Target, an Rrf2 family transcriptional regulator from Deferribacterales: MDSFIAREGDYAIRIVVYLAENGGMKKVEEISAAIGVPKPTTAKVINRLKKSGLITTRTGKNGGIEAAPSALDSSLYDILKCMGVTLDINVCVAHPSACSRKPFCRVTHRLAEIQSVMTEQLMNSKVKDFIF

Starting binder, a 77-residue minibinder: HELTAREVVDLRLREAAREMGLNTRKSRRLYRELERQLREYLAGYEAAEGKTREDRESFERYVEAMAKIYRLQAKAR

Structure prediction before any mutation:
């Protein structure tokens, strides 16, 4: 099943929101069960989120995974960019010359406008807006 | 007197530089990317034959949309 936003980006959003909402240290198994994503995939996404600074981990008996202090003020845009998810709607907007069989295309401006609205809405959507 | 398409791009790039500040490696990189994209689009527009007023409006809307996207990206983490 394909989606406009890459699957790993969706998983990353779900993990950060879950951790921010539920507080305290969580194990990978708990997170995997809560978001309905297999443990190996969940662990992979967690590792990338850790490298980006959106979550922190502790080792030891009482260790686990928790949202970083800055996570509440992070946007969906920030999470997606940390995962390396492209937010370009198509190649022609980002690389006008890639469609060079025609010197100029009127469709391109409409797609650029759509991309600008999508980008702005993602930036305006903060993690804290999704929790109590 | 109406601005040429090139003058529109030049004006929007100056506005973007001012708004983005260009005081970090990130904002300078984003500005260079915006400049490249607008210059590519301008080259296509200038090469087109038989351009109408609607084509000119389309060109200007692309420039505005891309400038907005890069301003937003410059403000992101």
């Amino acid at each position: 099943m394909d989606s406009f936003i890459a699957r790993e980006g969706d998983y990353a959003i779900r993990i950060v929101v879950y951790l921010a909402e539920n507080g305290g240290m969580k194990k990978v198994e708990e997170i995997s069960a809560a978001i309905g994503v297999p443990k190996p995939t969940t662990a992979k996404v967690i590792n990338r989120l850790k490298k980006s600074g959106l979550i922190t981990t502790r080792t030891g008996k009482n260790g686990g995974i928790e949202a970083a202090p800055s996570a509440l003020d992070s946007s969906l845009y920030d999470i997606l960019k940390c995962m390396g998810v492209t937010l370009d709607i198509n190649v022609c907007v980002a690389h006008p010359s890639a469609c060079s069989r025609k010197p100029f295309c009127r469709v391109t401006h409409r797609l650029a406008e759509i991309q600008s609205v999508m980008t702005e809405q993602l930036m305006n959507s903060k993690v804290k807006d999704f929790i109590f | 007197h109406e601005l040429t398409a090139r003058e529109v791009v030049d004006l929007r790039l100056r506005e973007a530089a001012r708004e983005m500040g260009l005081n970090t490696r990130k904002s300078r990189r984003l500005y260079r990317e915006l400049e490249r994209q607008l210059r590519e689009y301008l080259a296509g527009y200038e090469a087109a034959e038989g351009k109408t007023r609607e084509d000119r409006e389309s060109f200007e809307r692309y420039v505005e949309a891309m400038a907005k996207i890069y301003r937003l990206q410059a403000k992101a983490r």

The site centred on the target's helical stretch from R106 to M123, flanked by V93 to F104 and by Y77. The binder's helix 3 lay along that stretch, while helix 2 faced A94, P96, S97 and F104. All structures and binding effects here are model predictions, not experimental findings. Swaps are in the binder, and the starting design was the first lead.

## Mutant 1

For E to P at position 54, the prediction was far weaker binding. The binder's E54 had only grazed target R106, yet the mutant could not be placed reliably. Proline lacks a backbone NH and may have disturbed helix 3. The swap was dropped.

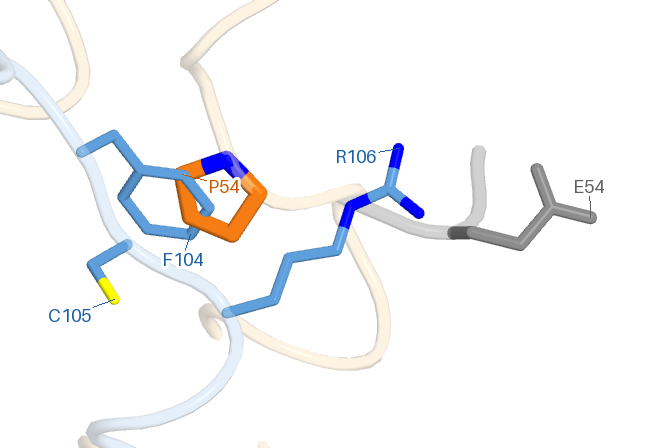
E to P at position 54, overlaid on the earlier pose near target F104, C105 and R106, with the old side chain gray, the new one orange and target residues blue. Here and below, any dashes link polar atoms that lie close in one sampled model; only those that persist from model to model count as bonds in the text.

## Mutant 2

With Y to E at position 41, the binder was expected to bind more avidly than the current lead. In helix 2, tyrosine had rested against target P96, F104 and T108. Glutamate kept F104 and hydrogen-bonded to the target's H109 and C105 backbone, suggesting that this spot suited a hydrogen-bond acceptor. Binder A48 and K51 also reached F104, while Q37 and E40 lost their hold. This became the lead.

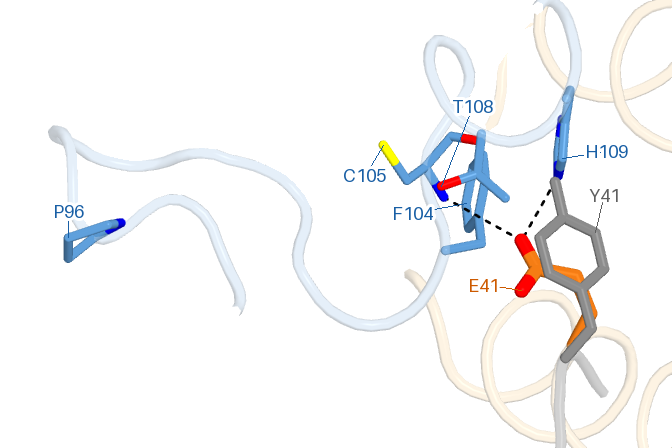
Y to E at position 41, with target P96, F104, C105, T108 and H109.

## Mutant 3

If Q to I at position 37 and E to W at position 40 went in, the current lead was predicted to be outperformed. Neither old helix 2 residue had a steady contact. Both replacements met target P96, and tryptophan also covered S97. Burying the nonpolar proline ring plausibly outweighed binder E41's lost contacts, including its bond to target C105. Both swaps were kept.

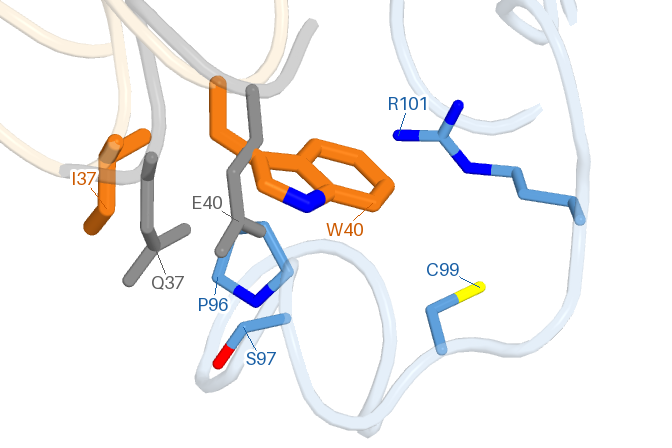
Q to I at position 37 and E to W at position 40, with target P96, S97, C99 and R101.

## Mutant 4

With R to S at position 61 and A to V at position 65, the binder was forecast to badly underperform the current lead. Arginine had formed a salt bridge with target E113, despite the like charge of target R110 nearby; serine hardly reached E113. Valine retained alanine's contacts with target A112 and E113. The lost bridge or valine's poorer fit to a helix could have been responsible. Neither swap was kept.

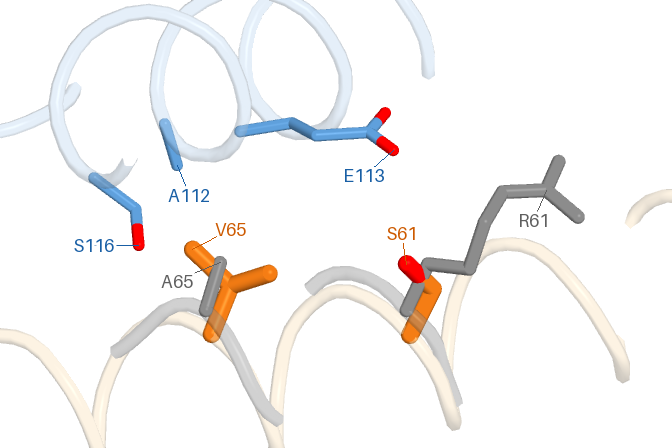
R to S at position 61 and A to V at position 65, with target A112, E113 and S116.

## Mutant 5

The mutant with D to S at position 55 and R to Q at position 77 had much weaker computed binding than the current lead. Serine still touched target F104 but lost aspartate's salt bridge to R106. At the binder's tail, glutamine gave up hydrogen bonds to target S70 and D78. Either polar loss might have mattered, and the pair was discarded.

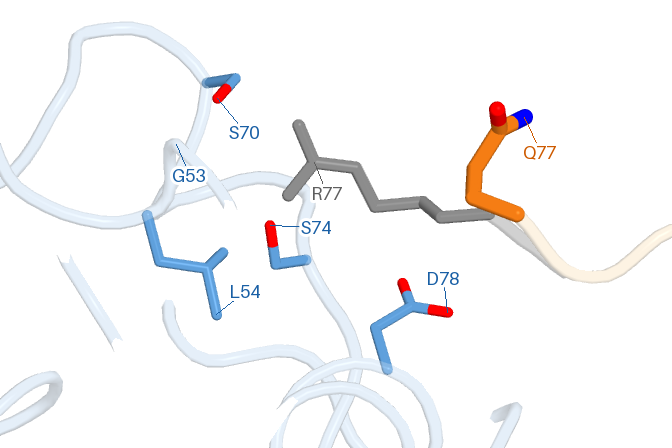
R to Q at position 77, with target G53, L54, S70, S74 and D78.

## Mutant 6

On this prediction, Y to P at position 45 with Q to N at position 73 made binding far weaker. Tyrosine had leaned on target F104, while glutamine only brushed target Y77 and M123. No dependable pose emerged. Proline in helix 2 was the likelier cause, though untested alone. The lead stood.

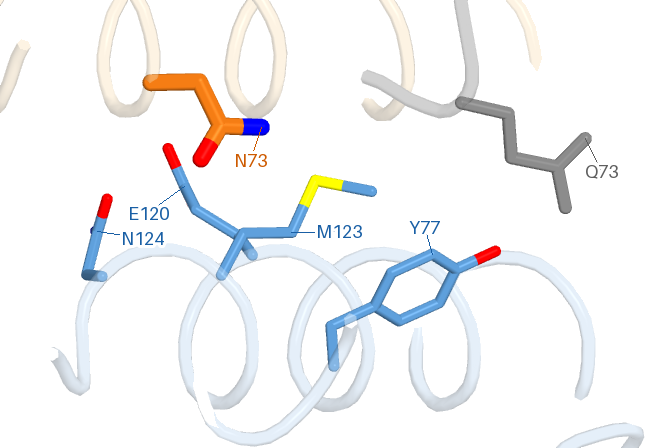
Q to N at position 73, overlaid on the earlier pose near target Y77, E120, M123 and N124.

## Mutant 7

For K to S at position 68 and A to I at position 76, the model's call was sharply reduced binding. Serine lost lysine's salt bridge to target E120. Isoleucine added target M123 to alanine's Y77 contact, but neighbouring binder R77 no longer nestled against target D78. The extra nonpolar contact apparently did not compensate, and both swaps were dropped.

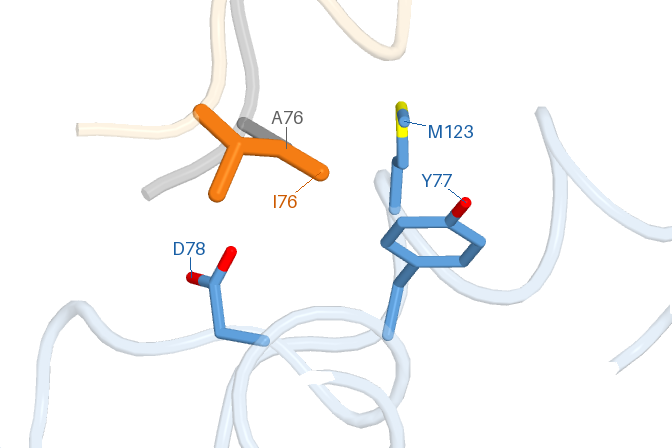
A to I at position 76, with target Y77, D78 and M123.

## Mutant 8

Carrying I to W at position 37 and S to R at position 58, the binder was expected to bind much less avidly than the current lead. Tryptophan met only target P96, as isoleucine had. Arginine lost serine's hydrogen bonding to target H109 and put positive charge beside target R106, a plausible source of repulsion. Neither went forward.

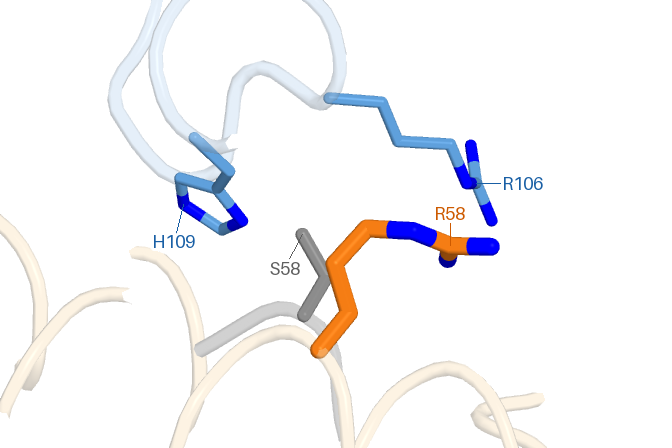
S to R at position 58, with target R106 and H109.

## Mutant 9

If R to Q at position 61 and L to Y at position 72 went in, the current lead was predicted to remain the better binder. Glutamine touched target E113 without a salt bridge. Tyrosine kept leucine's contacts with target T119, E120 and M123 and added a hydrogen bond to E120. As in mutant 4, the setback coincided with losing binder R61. The pair was dropped.

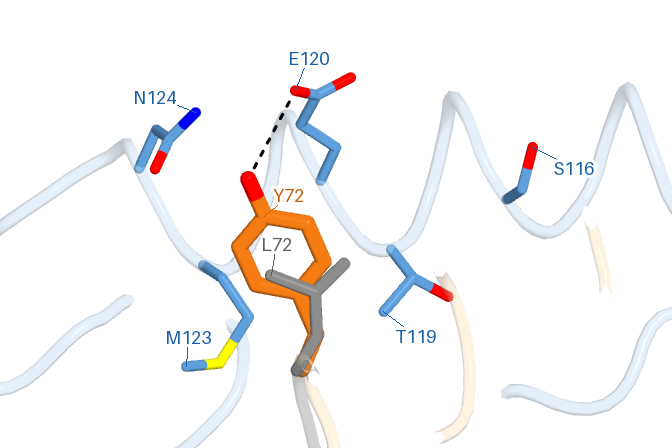
L to Y at position 72, with target S116, T119, E120, M123 and N124.

## Mutant 10

With L to M at position 72, modelled binding tracked the current lead closely. Methionine, similarly sized and nonpolar, covered the same target residues: T119, E120 and M123. Leucine stayed.

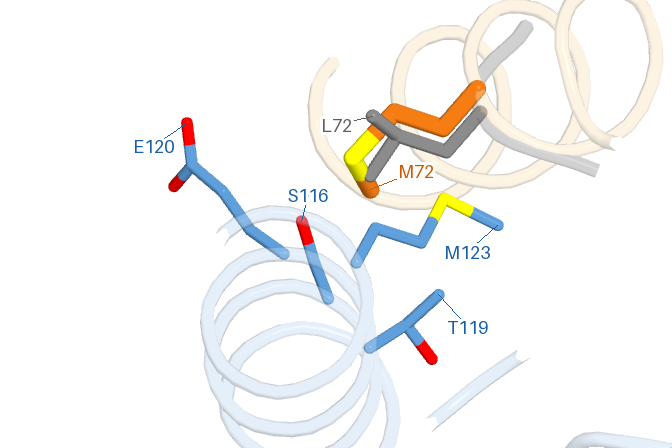
L to M at position 72, with target S116, T119, E120 and M123.

## Mutant 11

The mutant with E to I at position 41 and K to R at position 51 had far weaker predicted binding than the current lead. The binder adopted a different pose: isoleucine met target I114 in place of glutamate's hydrogen bond to H109, and arginine lacked lysine's contact with target F104. Either swap could have prompted the shift. Neither was kept.

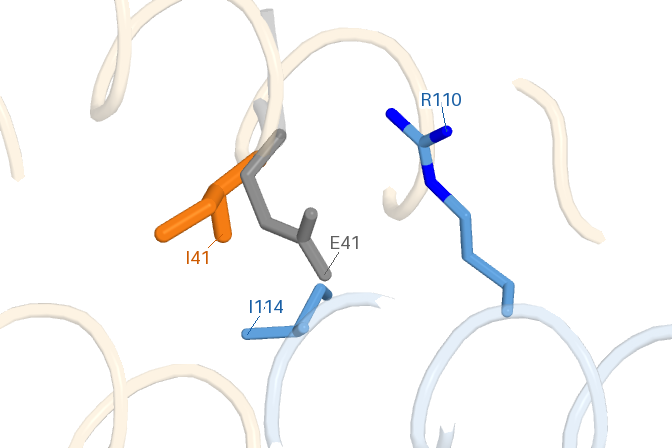
E to I at position 41, with the old binder overlaid on the new pose near target R110 and I114.

## Mutant 12

On this prediction, I to R at position 69 weakened binding severely. Isoleucine had sat against target Q115 and S116, and arginine left no trustworthy pose. A long, charged side chain probably could not be accommodated between the helices. Isoleucine stayed.

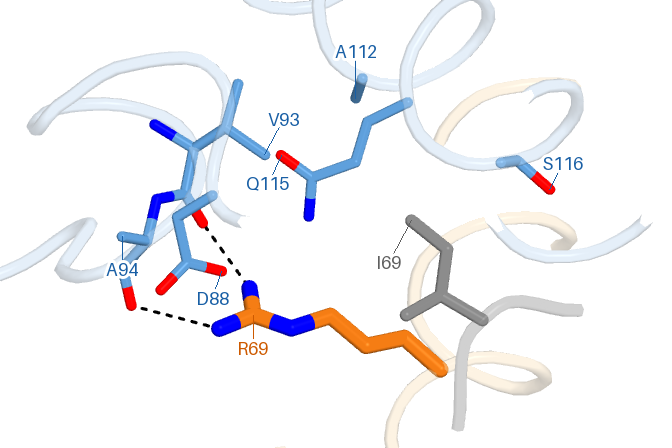
I to R at position 69, with target D88, V93, A94, A112, Q115 and S116.

## Mutant 13

For I to L at position 69, predicted binding was essentially flat. Leucine kept target Q115 and S116 and reached T119, while binder L72 lost T119 and binder M66 lost target V93. Another aliphatic residue of equal size seemed acceptable, but the lead was unchanged.

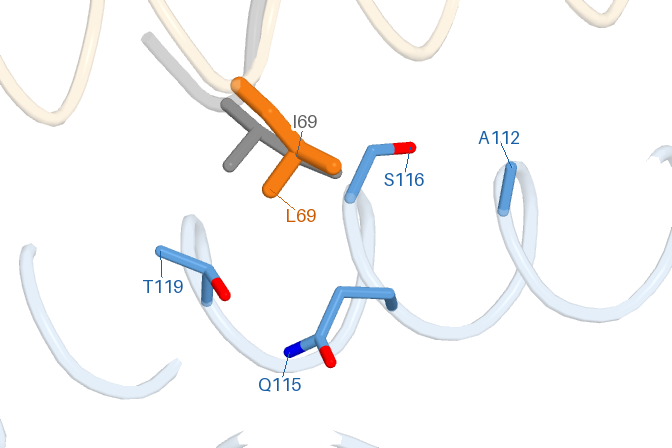
I to L at position 69, with target A112, Q115, S116 and T119.

## Mutant 14

With R to Q at position 56 and L to V at position 72, the binder was expected to bind more avidly than the current lead. Position 56 had no steady contact either way. Valine kept target T119 and M123 and exchanged E120 for Y77, perhaps a better nonpolar fit, although binder E41 lost its bond to target H109. The swaps were not tested separately, and both entered the lead.

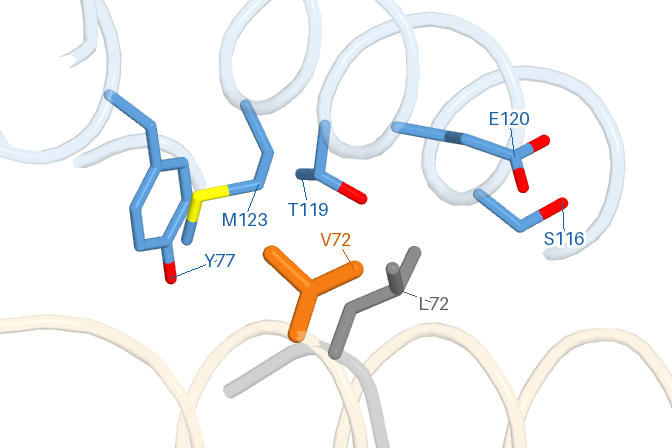
L to V at position 72, with target Y77, S116, T119, E120 and M123.

## Mutant 15

If I to A at position 37 and Q to M at position 73 went in, the current lead was predicted to remain far the better binder. Alanine still touched target P96, presumably covering less of it, and methionine, like glutamine, only skimmed target Y77. Binder S58 lost a hydrogen bond to target H109 while binder E41 gained one, so the contacts explained little. Both swaps were dropped.

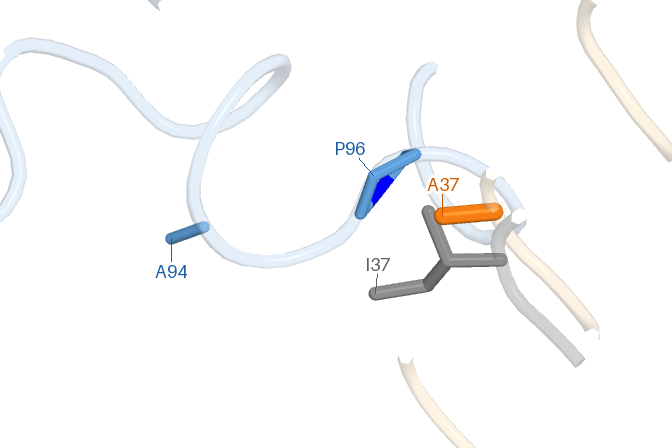
I to A at position 37, with target A94 and P96.

## Mutant 16

With E to L at position 54 and I to A at position 69, the binder was forecast to fall far behind the current lead. Its placement became uncertain. Glutamate had been marginal to target R106, so shrinking the side chain against target Q115 and S116 seemed the likelier cause. Neither swap was kept.

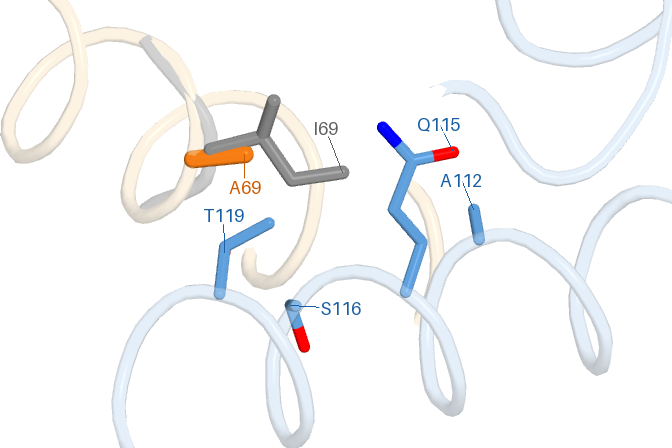
I to A at position 69, overlaid on the earlier pose near target A112, Q115, S116 and T119.

## Mutant 17

The mutant with I to M at position 37 and V to A at position 72 had much weaker computed binding than the current lead. Methionine preserved the contact with target P96. Alanine retained target M123 but lost Y77 and T119, suggesting it was too small for that patch. The lead stood.

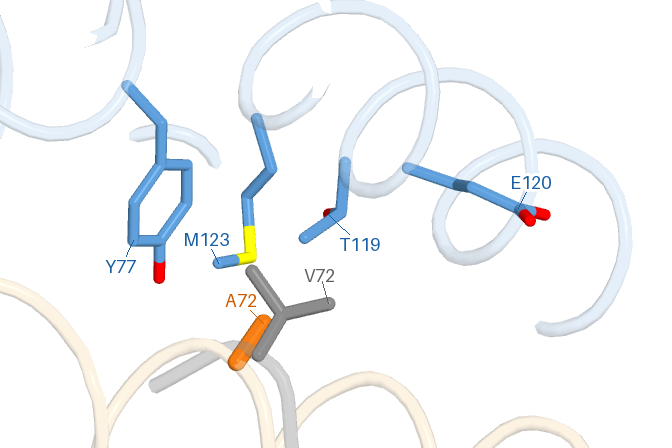
V to A at position 72, with target Y77, T119, E120 and M123.

## Mutant 18

On this prediction, F to M at position 59 with Q to K at position 73 made binding stronger. Methionine lay against target H109, as phenylalanine had, and lysine only brushed target Y77 and D88. Binder E41 recovered its F104 contact and its hydrogen bonds to target C105 and H109, so the benefit may have been indirect. Both swaps were kept.

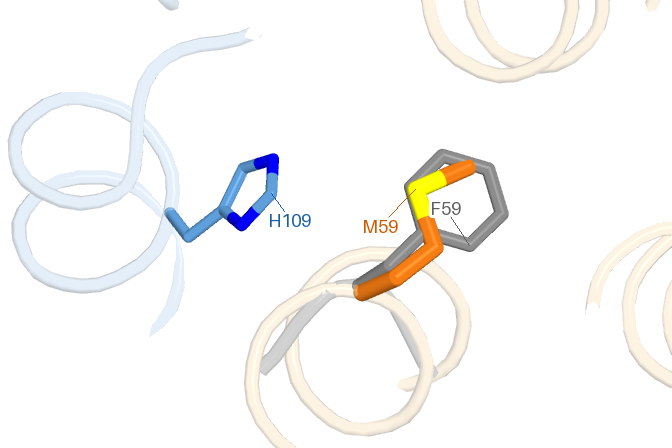
F to M at position 59, with target H109.

## The resulting binder

Mutant 18 was the best design, with a confidently modelled interface and far stronger predicted binding than the start. It carried I37, W40, E41, Q56, M59, V72 and K73.

Final sequence: HELTAREVVDLRLREAAREMGLNTRKSRRLYRELERILRWELAGYEAAEGKTREDQESMERYVEAMAKIYRVKAKAR

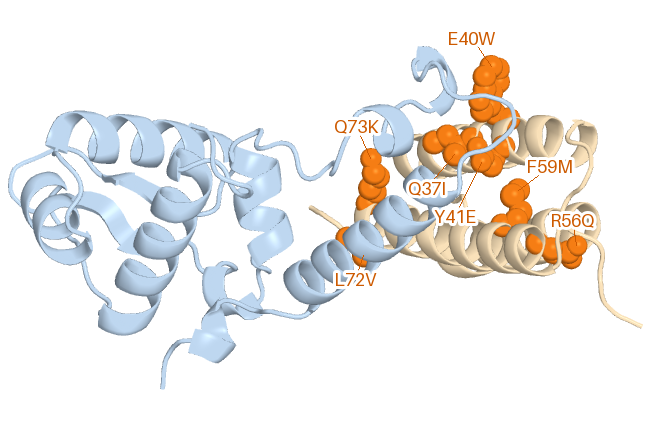
The final complex, with the target pale blue, the binder pale orange and side chains differing from the start as orange spheres.

## What the target wanted

In the binder's helix 2, the predictions favored nonpolar cover for target P96 from I37 and W40, and glutamate at position 41, the only one of these three swaps tested alone. In the final model, E41 reached target R101, C105 and H109, while binder Y45, A48 and K51 surrounded target F104.

Along helix 3, they favored medium-sized nonpolar residues: isoleucine or leucine at 69 against target Q115 and S116, and valine at 72 among target Y77, T119 and M123, where leucine and methionine had performed alike. Paired swaps suggested keeping the binder's polar partners: D55 for target R106, S58 for H109, R61 for E113, R77 for S70 and D78, and a positive charge near E120, supplied in the final model by binder R71.

The predictions disfavored proline at helical position 54 and arginine at 69. With less certainty, since each came with another swap, they also argued against proline at 45, isoleucine at 41, arginine at 58 and alanine at 37, 69 or 72.